User: The target is the HTH-type transcriptional regulator SarZ from Treponema bryantii: MIFKSSNLTNFGIIYREYVQFINELLKESQLTFADSIFLCNIAVNSGCSQEDISLNLHIDRAAVARSIRKMEECGFVLVSRDKNDSRKKILELSDNGKKLYGMVNSANEERLSALLKGCSQKNAEIFFSVLETCAKNSVDAVL

The starting nanobody, numbered sequentially along its chain, is: EVQLVESGGGVVQPGGSLRLSCVASRIVFRIIIVAWYRQTPGNQRDWLATIDTKGIELYADSVKGRFTVSRDNAKNTVYLQMNSLRPEDTALYYCRDIPKGYWGQGTLVTVSS

The two are predicted to dock like this:
Amino acid sequence: MIFKSSNLTNFGIIYREYVQFINELLKESQLTFADSIFLCNIAVNSGCSQEDISLNLHIDRAAVARSIRKMEECGFVLVSRDKNDSRKKILELSDNGKKLYGMVNSANEERLSALLKGCSQKNAEIFFSVLETCAKNSVDAVL
Amino acid sequence: EVQLVESGGGVVQPGGSLRLSCVASRIVFRIIIVAWYRQTPGNQRDWLATIDTKGIELYADSVKGRFTVSRDNAKNTVYLQMNSLRPEDTALYYCRDIPKGYWGQGTLVTVSS
Repeated sequence: MIFKSSNLTNFGIIYREYVQFINELLKESQLTFADSIFLCNIAVNSGCSQEDISLNLHIDRAAVARSIRKMEECGFVLVSRDKNDSRKKILELSDNGKKLYGMVNSANEERLSALLKGCSQKNAEIFFSVLETCAKNSVDAVL
Repeated sequence: EVQLVESGGGVVQPGGSLRLSCVASRIVFRIIIVAWYRQTPGNQRDWLATIDTKGIELYADSVKGRFTVSRDNAKNTVYLQMNSLRPEDTALYYCRDIPKGYWGQGTLVTVSS
């Protein structure tokens, strides 16, 4: 039965353990799980603006700005100004930022592999497709 | 309970080298992301280097250029090559498997003339 409360509890278990794991990975880089989300988005969308990140991830602009400033100060993110609009900040990873992204990406791959142990590739693909739909619905939901 | 086992510590003169090893005590436990730390009495453990399953390496500024982390996945082992050792490198050295948070018991490195 797809509407059992235990199904929702499983989201909490998966998320909490993942957040703890990433926080431990990033502890010595002075970053948190939340910072890693922005780091990874910049890695995939090199040359994006802070506004692009806020829109892509549905995260408050002030929170994005604080994390970008921290990552710039720690030497993981490079910030420049858009040639066509000097008010826009353009983001890319530094060499150390790329290494840290690589470690986060490796950790994510290991985590996902462990989570999908015993699942067929077909079921894993369906799971991720449904998960993407759930994420969109969660953002669009009216309370 | 899985234990990590460090080895390779010892006494060495300034400018010398040592290679430390970190291995899991149980063969079925695959080490994933391993970090090296060191600790002097009365201080927190200081992070030195991390290596992931694909061989990506990250170093603390204090050891960059002198220490090299590496791994041999077939042996389920991570290494720390320490070159150009200095007296301030004297410490108890630990490895940690980041996903599980396991620590070893440490291996002592003493750098003195």

Model: All structures and binding outcomes here are computed, and none comes from an experiment.

User: What happens when the nanobody takes p.Arg30Ser, p.Lys54Ile and p.Arg96Tyr, one in each CDR?

Model: The candidate is predicted to bind more weakly. The original side chains form salt bridges with target Glu110, Glu109 and Glu24, respectively, and without them no reliable pose emerges. Removing positive charge opposite these acids is a likely cause, though no single replacement can be blamed.

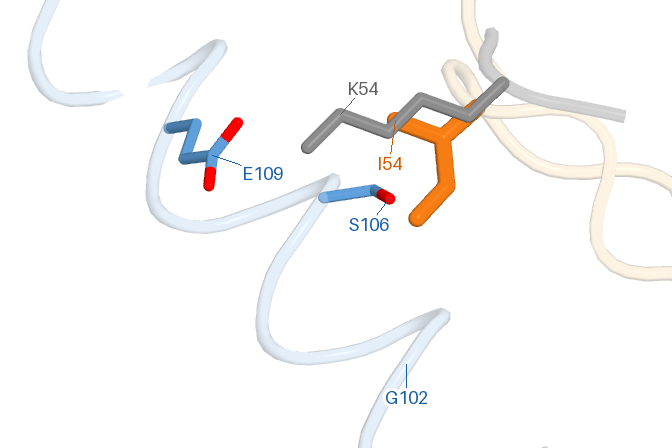
The p.Lys54Ile variant is overlaid on the parent's pose near target Gly102, Ser106 and Glu109, with the old side chain gray, the new one orange and the target blue. Dashes in these pictures mark polar contacts in a single prediction; only those that persist from model to model count as bonds in the text.

User: What about p.Val34Ile in CDR1?

Model: Weaker binding is predicted. Binder Val34 has no lasting contact with the target, yet the isoleucine version cannot be placed with confidence. The contacts do not explain this.

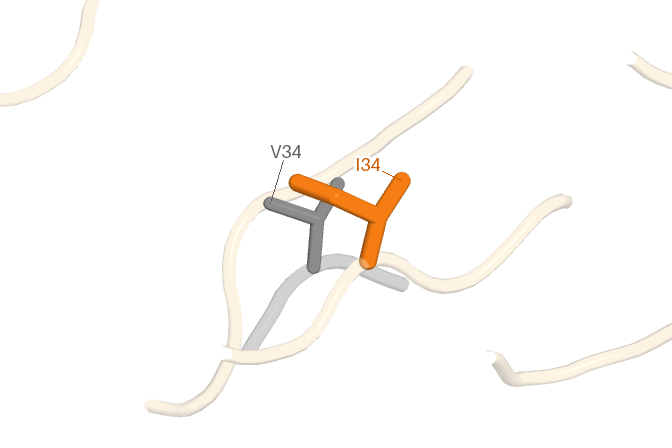
The p.Val34Ile site is shown, with no target residue close enough to draw.

User: And p.Asp52Gly in CDR2?

Model: This candidate is predicted to bind more weakly, and its pose is uncertain. Binder Asp52 rests against target Ser106 and hydrogen-bonds to it. Glycine has no side chain to do either, and may also loosen the loop.

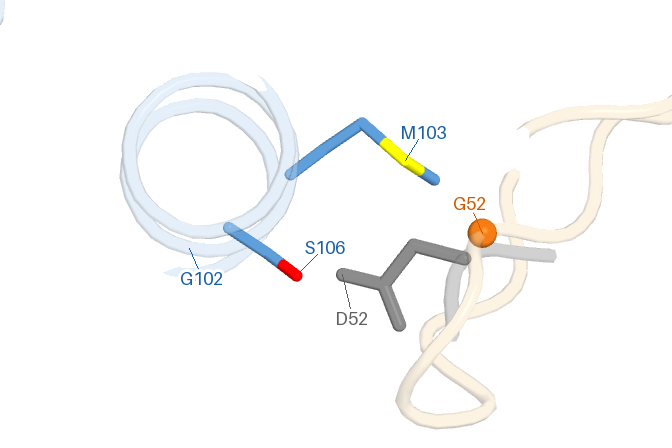
Here p.Asp52Gly appears with target Gly102, Met103 and Ser106.

User: How do p.Ile32Lys, p.Thr53Asn and p.Pro99Phe fare, across the three CDRs?

Model: Predicted binding is about the same. Binder Lys32 keeps isoleucine's contact with target Glu110 and adds a salt bridge, while Asn53 preserves threonine's hydrogen bond to that glutamate. In CDR3, Phe99 touches target Phe21 as proline does, and also reaches target Glu110 and Arg111. These extra contacts bring no net gain, so the parent stays.

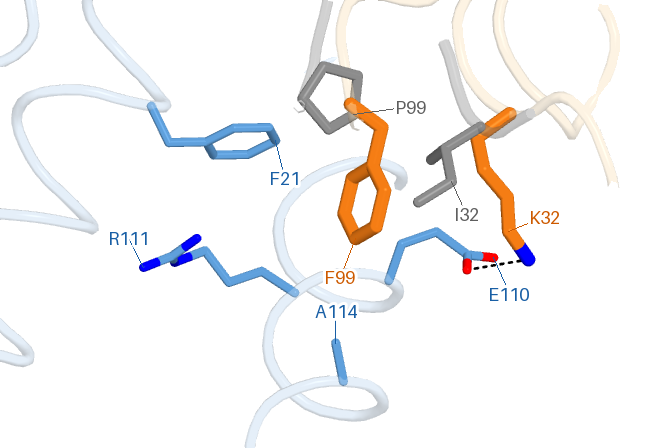
Both p.Pro99Phe and p.Ile32Lys are drawn with target Phe21, Glu110 and Arg111.

User: What does p.Leu58His do in CDR2?

Model: It is predicted to weaken binding. Binder Leu58 lies against target Met103, a pairing of two nonpolar side chains. Histidine's flat, polar ring probably suits that surface less well, and the candidate has no dependable pose.

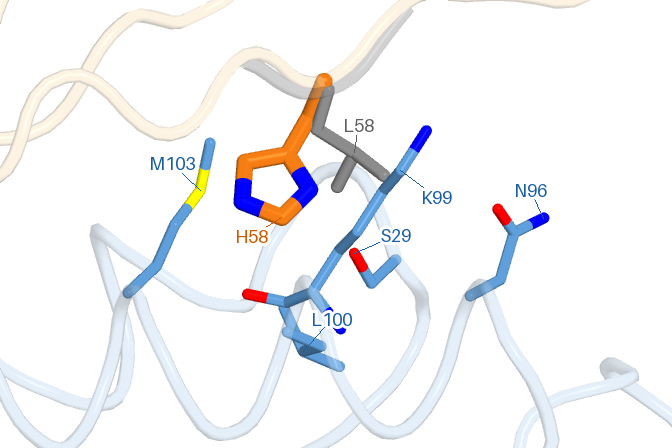
The p.Leu58His variant is laid onto the parent's pose beside target Asn96, Leu100 and Met103.

User: And p.Pro99Leu in CDR3?

Model: The candidate is predicted to bind more tightly and becomes the parent. Binder Leu99 retains proline's contact with target Phe21 and extends to target Ala107. Its longer side chain seems to cover more of this hydrophobic patch.

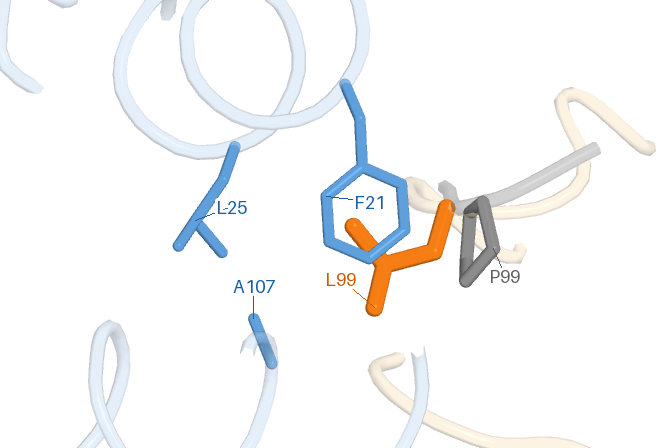
This view shows p.Pro99Leu with target Phe21, Leu25 and Ala107.

User: What comes of p.Ile33Arg, p.Leu58Tyr and p.Leu99Trp?

Model: Binding is predicted to be far weaker, with no trustworthy pose. In the parent, binder Ile33 meets target Leu25 and Ala107; binder Leu58 meets target Asn96, Leu100 and Met103; and binder Leu99 meets target Phe21 and Ala107. A charge and two bulky rings may fit these largely nonpolar sites poorly, but their effects cannot be separated.

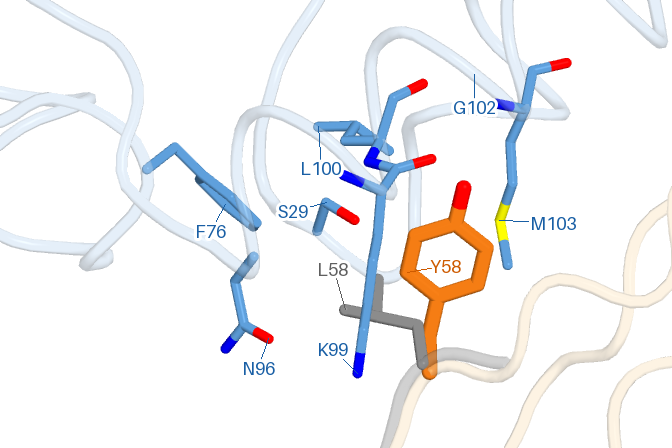
An overlay on the parent's pose shows p.Leu58Tyr near target Asn96, Leu100 and Met103.

User: What about p.Leu99Phe alone?

Model: It is predicted to bind much more weakly. Binder Leu99's fit against target Phe21 and Ala107 gives way to an unresolved pose. Leucine's shape appears preferable, but the ring is not simply too large: the earlier candidate with Phe99 and two other replacements does hold a pose.

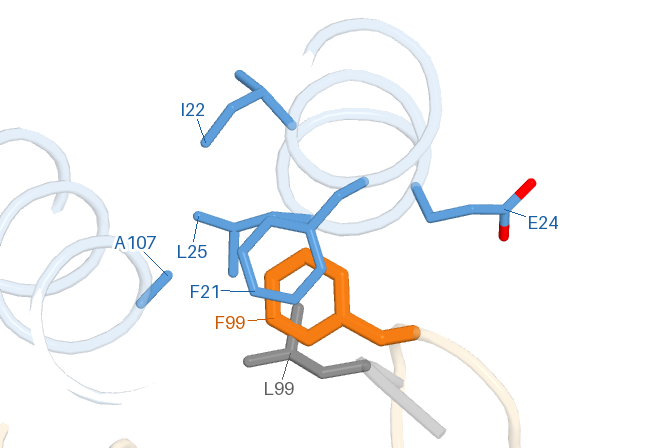
Placed on the parent's pose, p.Leu99Phe is shown with target Phe21, Leu25 and Ala107.

User: And p.Leu99Phe with its neighbor p.Lys100Arg?

Model: Again, far weaker binding is predicted. Binder Lys100 has no regular target contact, and arginine there does not restore a credible pose. Giving up Leu99, with its contacts to target Phe21 and Ala107, could account for the drop by itself.

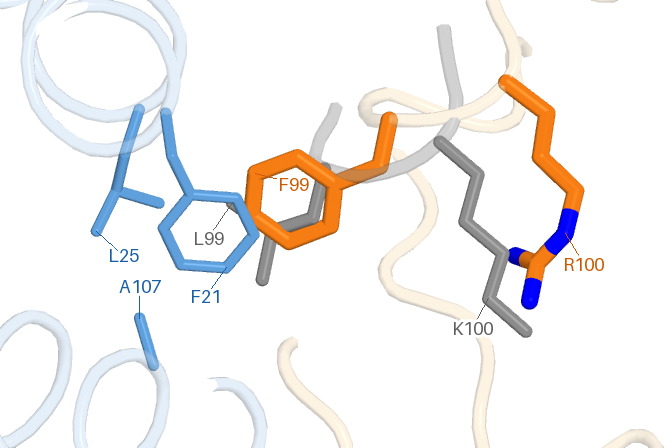
The p.Leu99Phe and p.Lys100Arg pair appears with target Phe21, Leu25 and Ala107.

User: How about p.Thr50Val and p.Leu58Tyr in CDR2, with p.Leu99Ile?

Model: This combination is predicted to bind much more weakly. Binder Thr50 and Leu58 both touch target Met103, while binder Leu99 covers target Phe21 and Ala107. Valine and isoleucine roughly preserve size, and tyrosine adds bulk. With the pose in doubt, it is unclear which matters most.

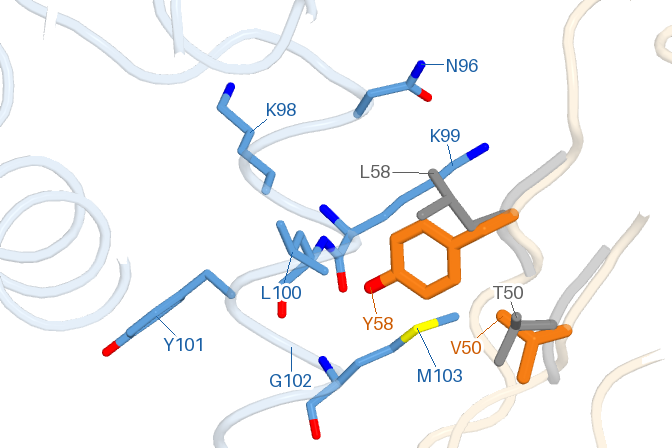
Both p.Leu58Tyr and p.Thr50Val are overlaid on the parent's pose near target Asn96, Leu100 and Met103.

User: What do p.Asp52Asn and p.Leu58Val do?

Model: The prediction is much weaker binding, with no settled pose. Binder Asp52 touches target Met103 and hydrogen-bonds to target Ser106; asparagine keeps its shape but drops the charge. Valine may fall short of target Asn96, Leu100 and Met103, which binder Leu58 reaches. Either could contribute.

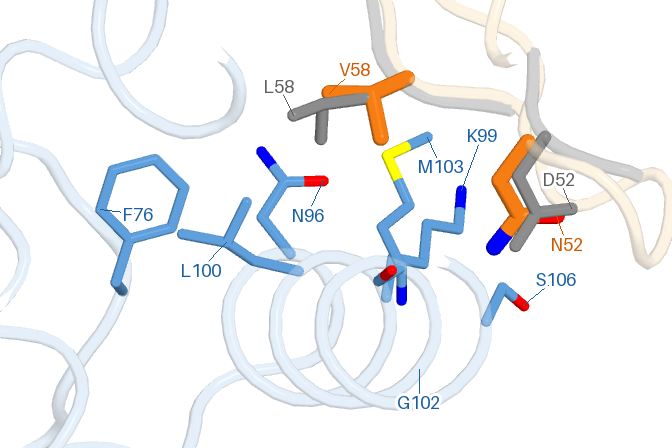
The parent's pose carries overlays of p.Leu58Val and p.Asp52Asn beside target Leu100, Met103 and Ser106.

User: And p.Ile98Lys in CDR3?

Model: Predicted binding is essentially unchanged, so the parent stays. Binder Ile98 leans on target Leu25. Lysine instead forms salt bridges with target Glu24 and Glu28 and a hydrogen bond to the Glu24 backbone. The polar gains may just offset the lost hydrophobic contact.

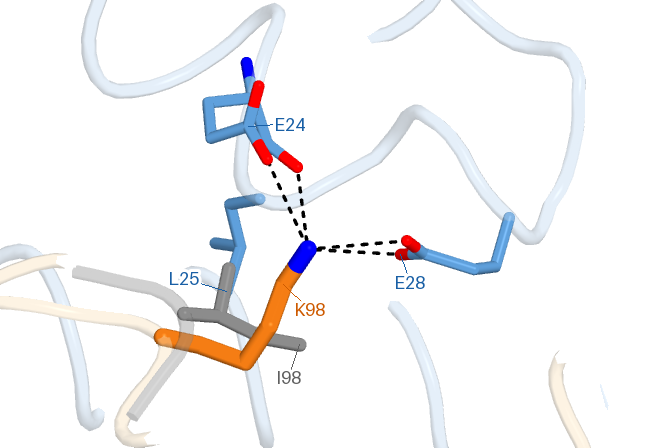
Here p.Ile98Lys is drawn with target Glu24, Leu25 and Glu28.

User: What about p.Ile33Met in CDR1 with p.Glu57Asp in CDR2?

Model: Together they are predicted to bind more tightly, and both pass into the new parent. Binder Met33 keeps target Leu25 and trades target Ala107 for Met103. Binder Glu57 only grazes target Lys99 and Met103, whereas Asp57 makes a salt bridge and a backbone hydrogen bond with that lysine. Flexible methionine and a shorter acid could each help, but neither is tested alone.

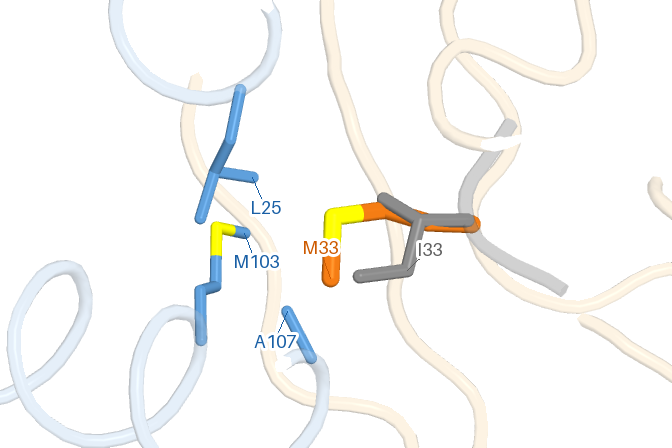
This close-up shows p.Ile33Met with target Leu25, Met103 and Ala107.

User: How do p.Ile32Ser, p.Ile56Val and p.Leu58Val fare?

Model: The candidate is predicted to bind far more weakly, and its placement is unreliable. All three side chains shrink. In the parent, binder Ile32 touches target Glu110, binder Ile56 spans target Lys99, Gly102 and Met103, and binder Leu58 meets target Asn96 and Met103. Their combined loss of packing is a plausible cause.

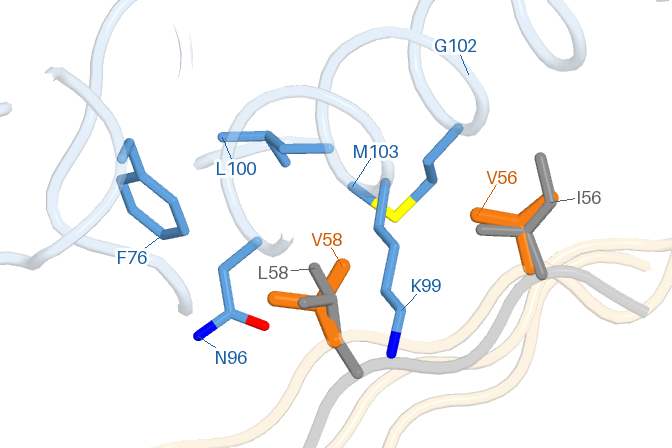
Both p.Leu58Val and p.Ile56Val appear with target Asn96, Lys99, Gly102 and Met103.

User: And p.Ile32Lys by itself?

Model: Binding is predicted to stay about level, and the parent is kept. Binder Lys32 adds a salt bridge to the existing contact with target Glu110, while binder Leu99 loses target Leu25 and gains Glu110. That shift, or the cost of shedding water from the charges, may cancel any benefit.

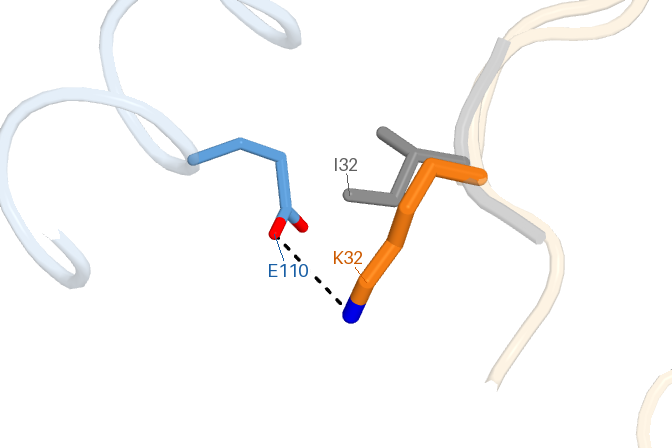
The p.Ile32Lys replacement is shown with target Glu110.

User: What does p.Val34Ile do in this parent?

Model: It makes little difference to predicted binding and is not kept. Neither side chain steadily touches the target. Since the same replacement is unfavorable in the starting design, its effect may depend on the surrounding sequence.

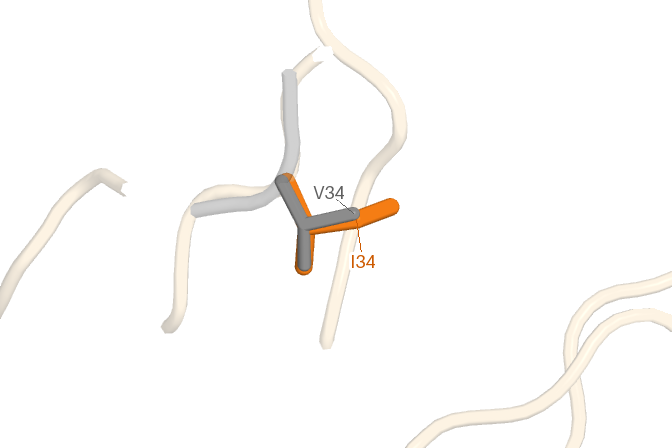
Here p.Val34Ile is shown without target residues, as none lies close enough.

User: And p.Ile98Leu?

Model: This candidate is predicted to bind more weakly. Binder Leu98 loses isoleucine's contact with target Leu25, and neighboring Leu99 loses it too. Leucine branches farther from the backbone, which may alter how the loop sits, and unlike lysine it offers no compensating polar bonds.

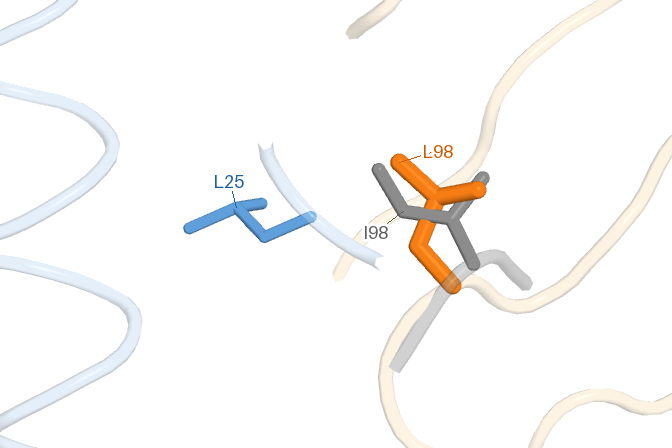
The p.Ile98Leu replacement is drawn with target Leu25.

User: What about p.Val28Gly, p.Phe29Tyr and p.Ile31Leu in CDR1?

Model: Tighter binding is predicted, and all three are carried forward. None of these positions consistently touches the target before or after, so contacts do not explain the gain. An indirect effect on loop shape is possible.

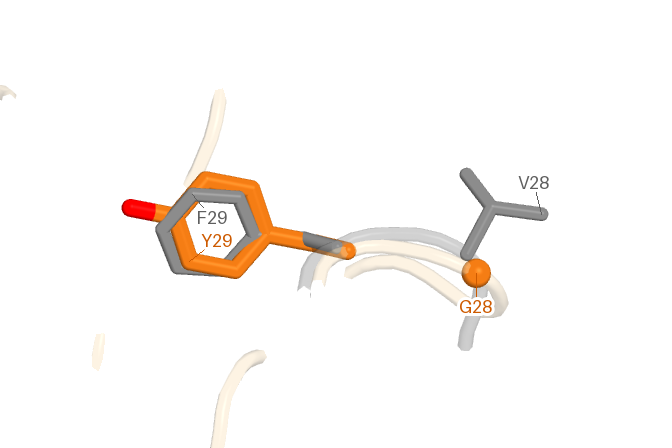
Both p.Val28Gly and p.Phe29Tyr are shown, with no target residue near enough to draw.

User: Which design is best overall, and what does this target want?

Model: The best carries p.Val28Gly, p.Phe29Tyr, p.Ile31Leu, p.Ile33Met, p.Glu57Asp and p.Pro99Leu. It is predicted to bind far more tightly than the start, with moderate confidence in its interface. Its sequence is: EVQLVESGGGVVQPGGSLRLSCVASRIGYRLIMVAWYRQTPGNQRDWLATIDTKGIDLYADSVKGRFTVSRDNAKNTVYLQMNSLRPEDTALYYCRDILKGYWGQGTLVTVSS

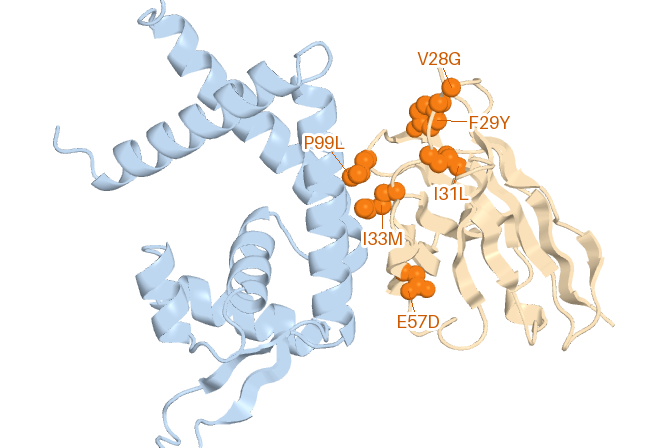
The final complex has the target in pale blue, the binder in pale orange and side chains that differ from the start as orange spheres.

The predictions favor nonpolar side chains of the right shape against the target's helices. Binder Met33, Ile98 and Leu99 share target Leu25, with Leu99 also covering target Phe21 and Ala107. Binder Met33, Thr50, Ile56 and Leu58 surround target Met103.

Around this core, they favor complementary polar groups. Binder Arg30, Lys54 and Arg96 pair with target Glu110, Glu109 and Glu24, binder Asp57 with target Lys99, and binder Asp52 with target Ser106. The nanobody's framework Tyr37 and Trp47 rest against target Glu28, with the tyrosine adding a hydrogen bond.

They argue against removing those three positive charges together, or using glycine at binder position 52, histidine at 58, leucine at 98 or phenylalanine in place of Leu99. Every candidate that replaces binder Leu58 or Leu99 fares worse, though most carry other replacements too. Extra salt bridges from binder positions 32 and 98 bring no predicted gain.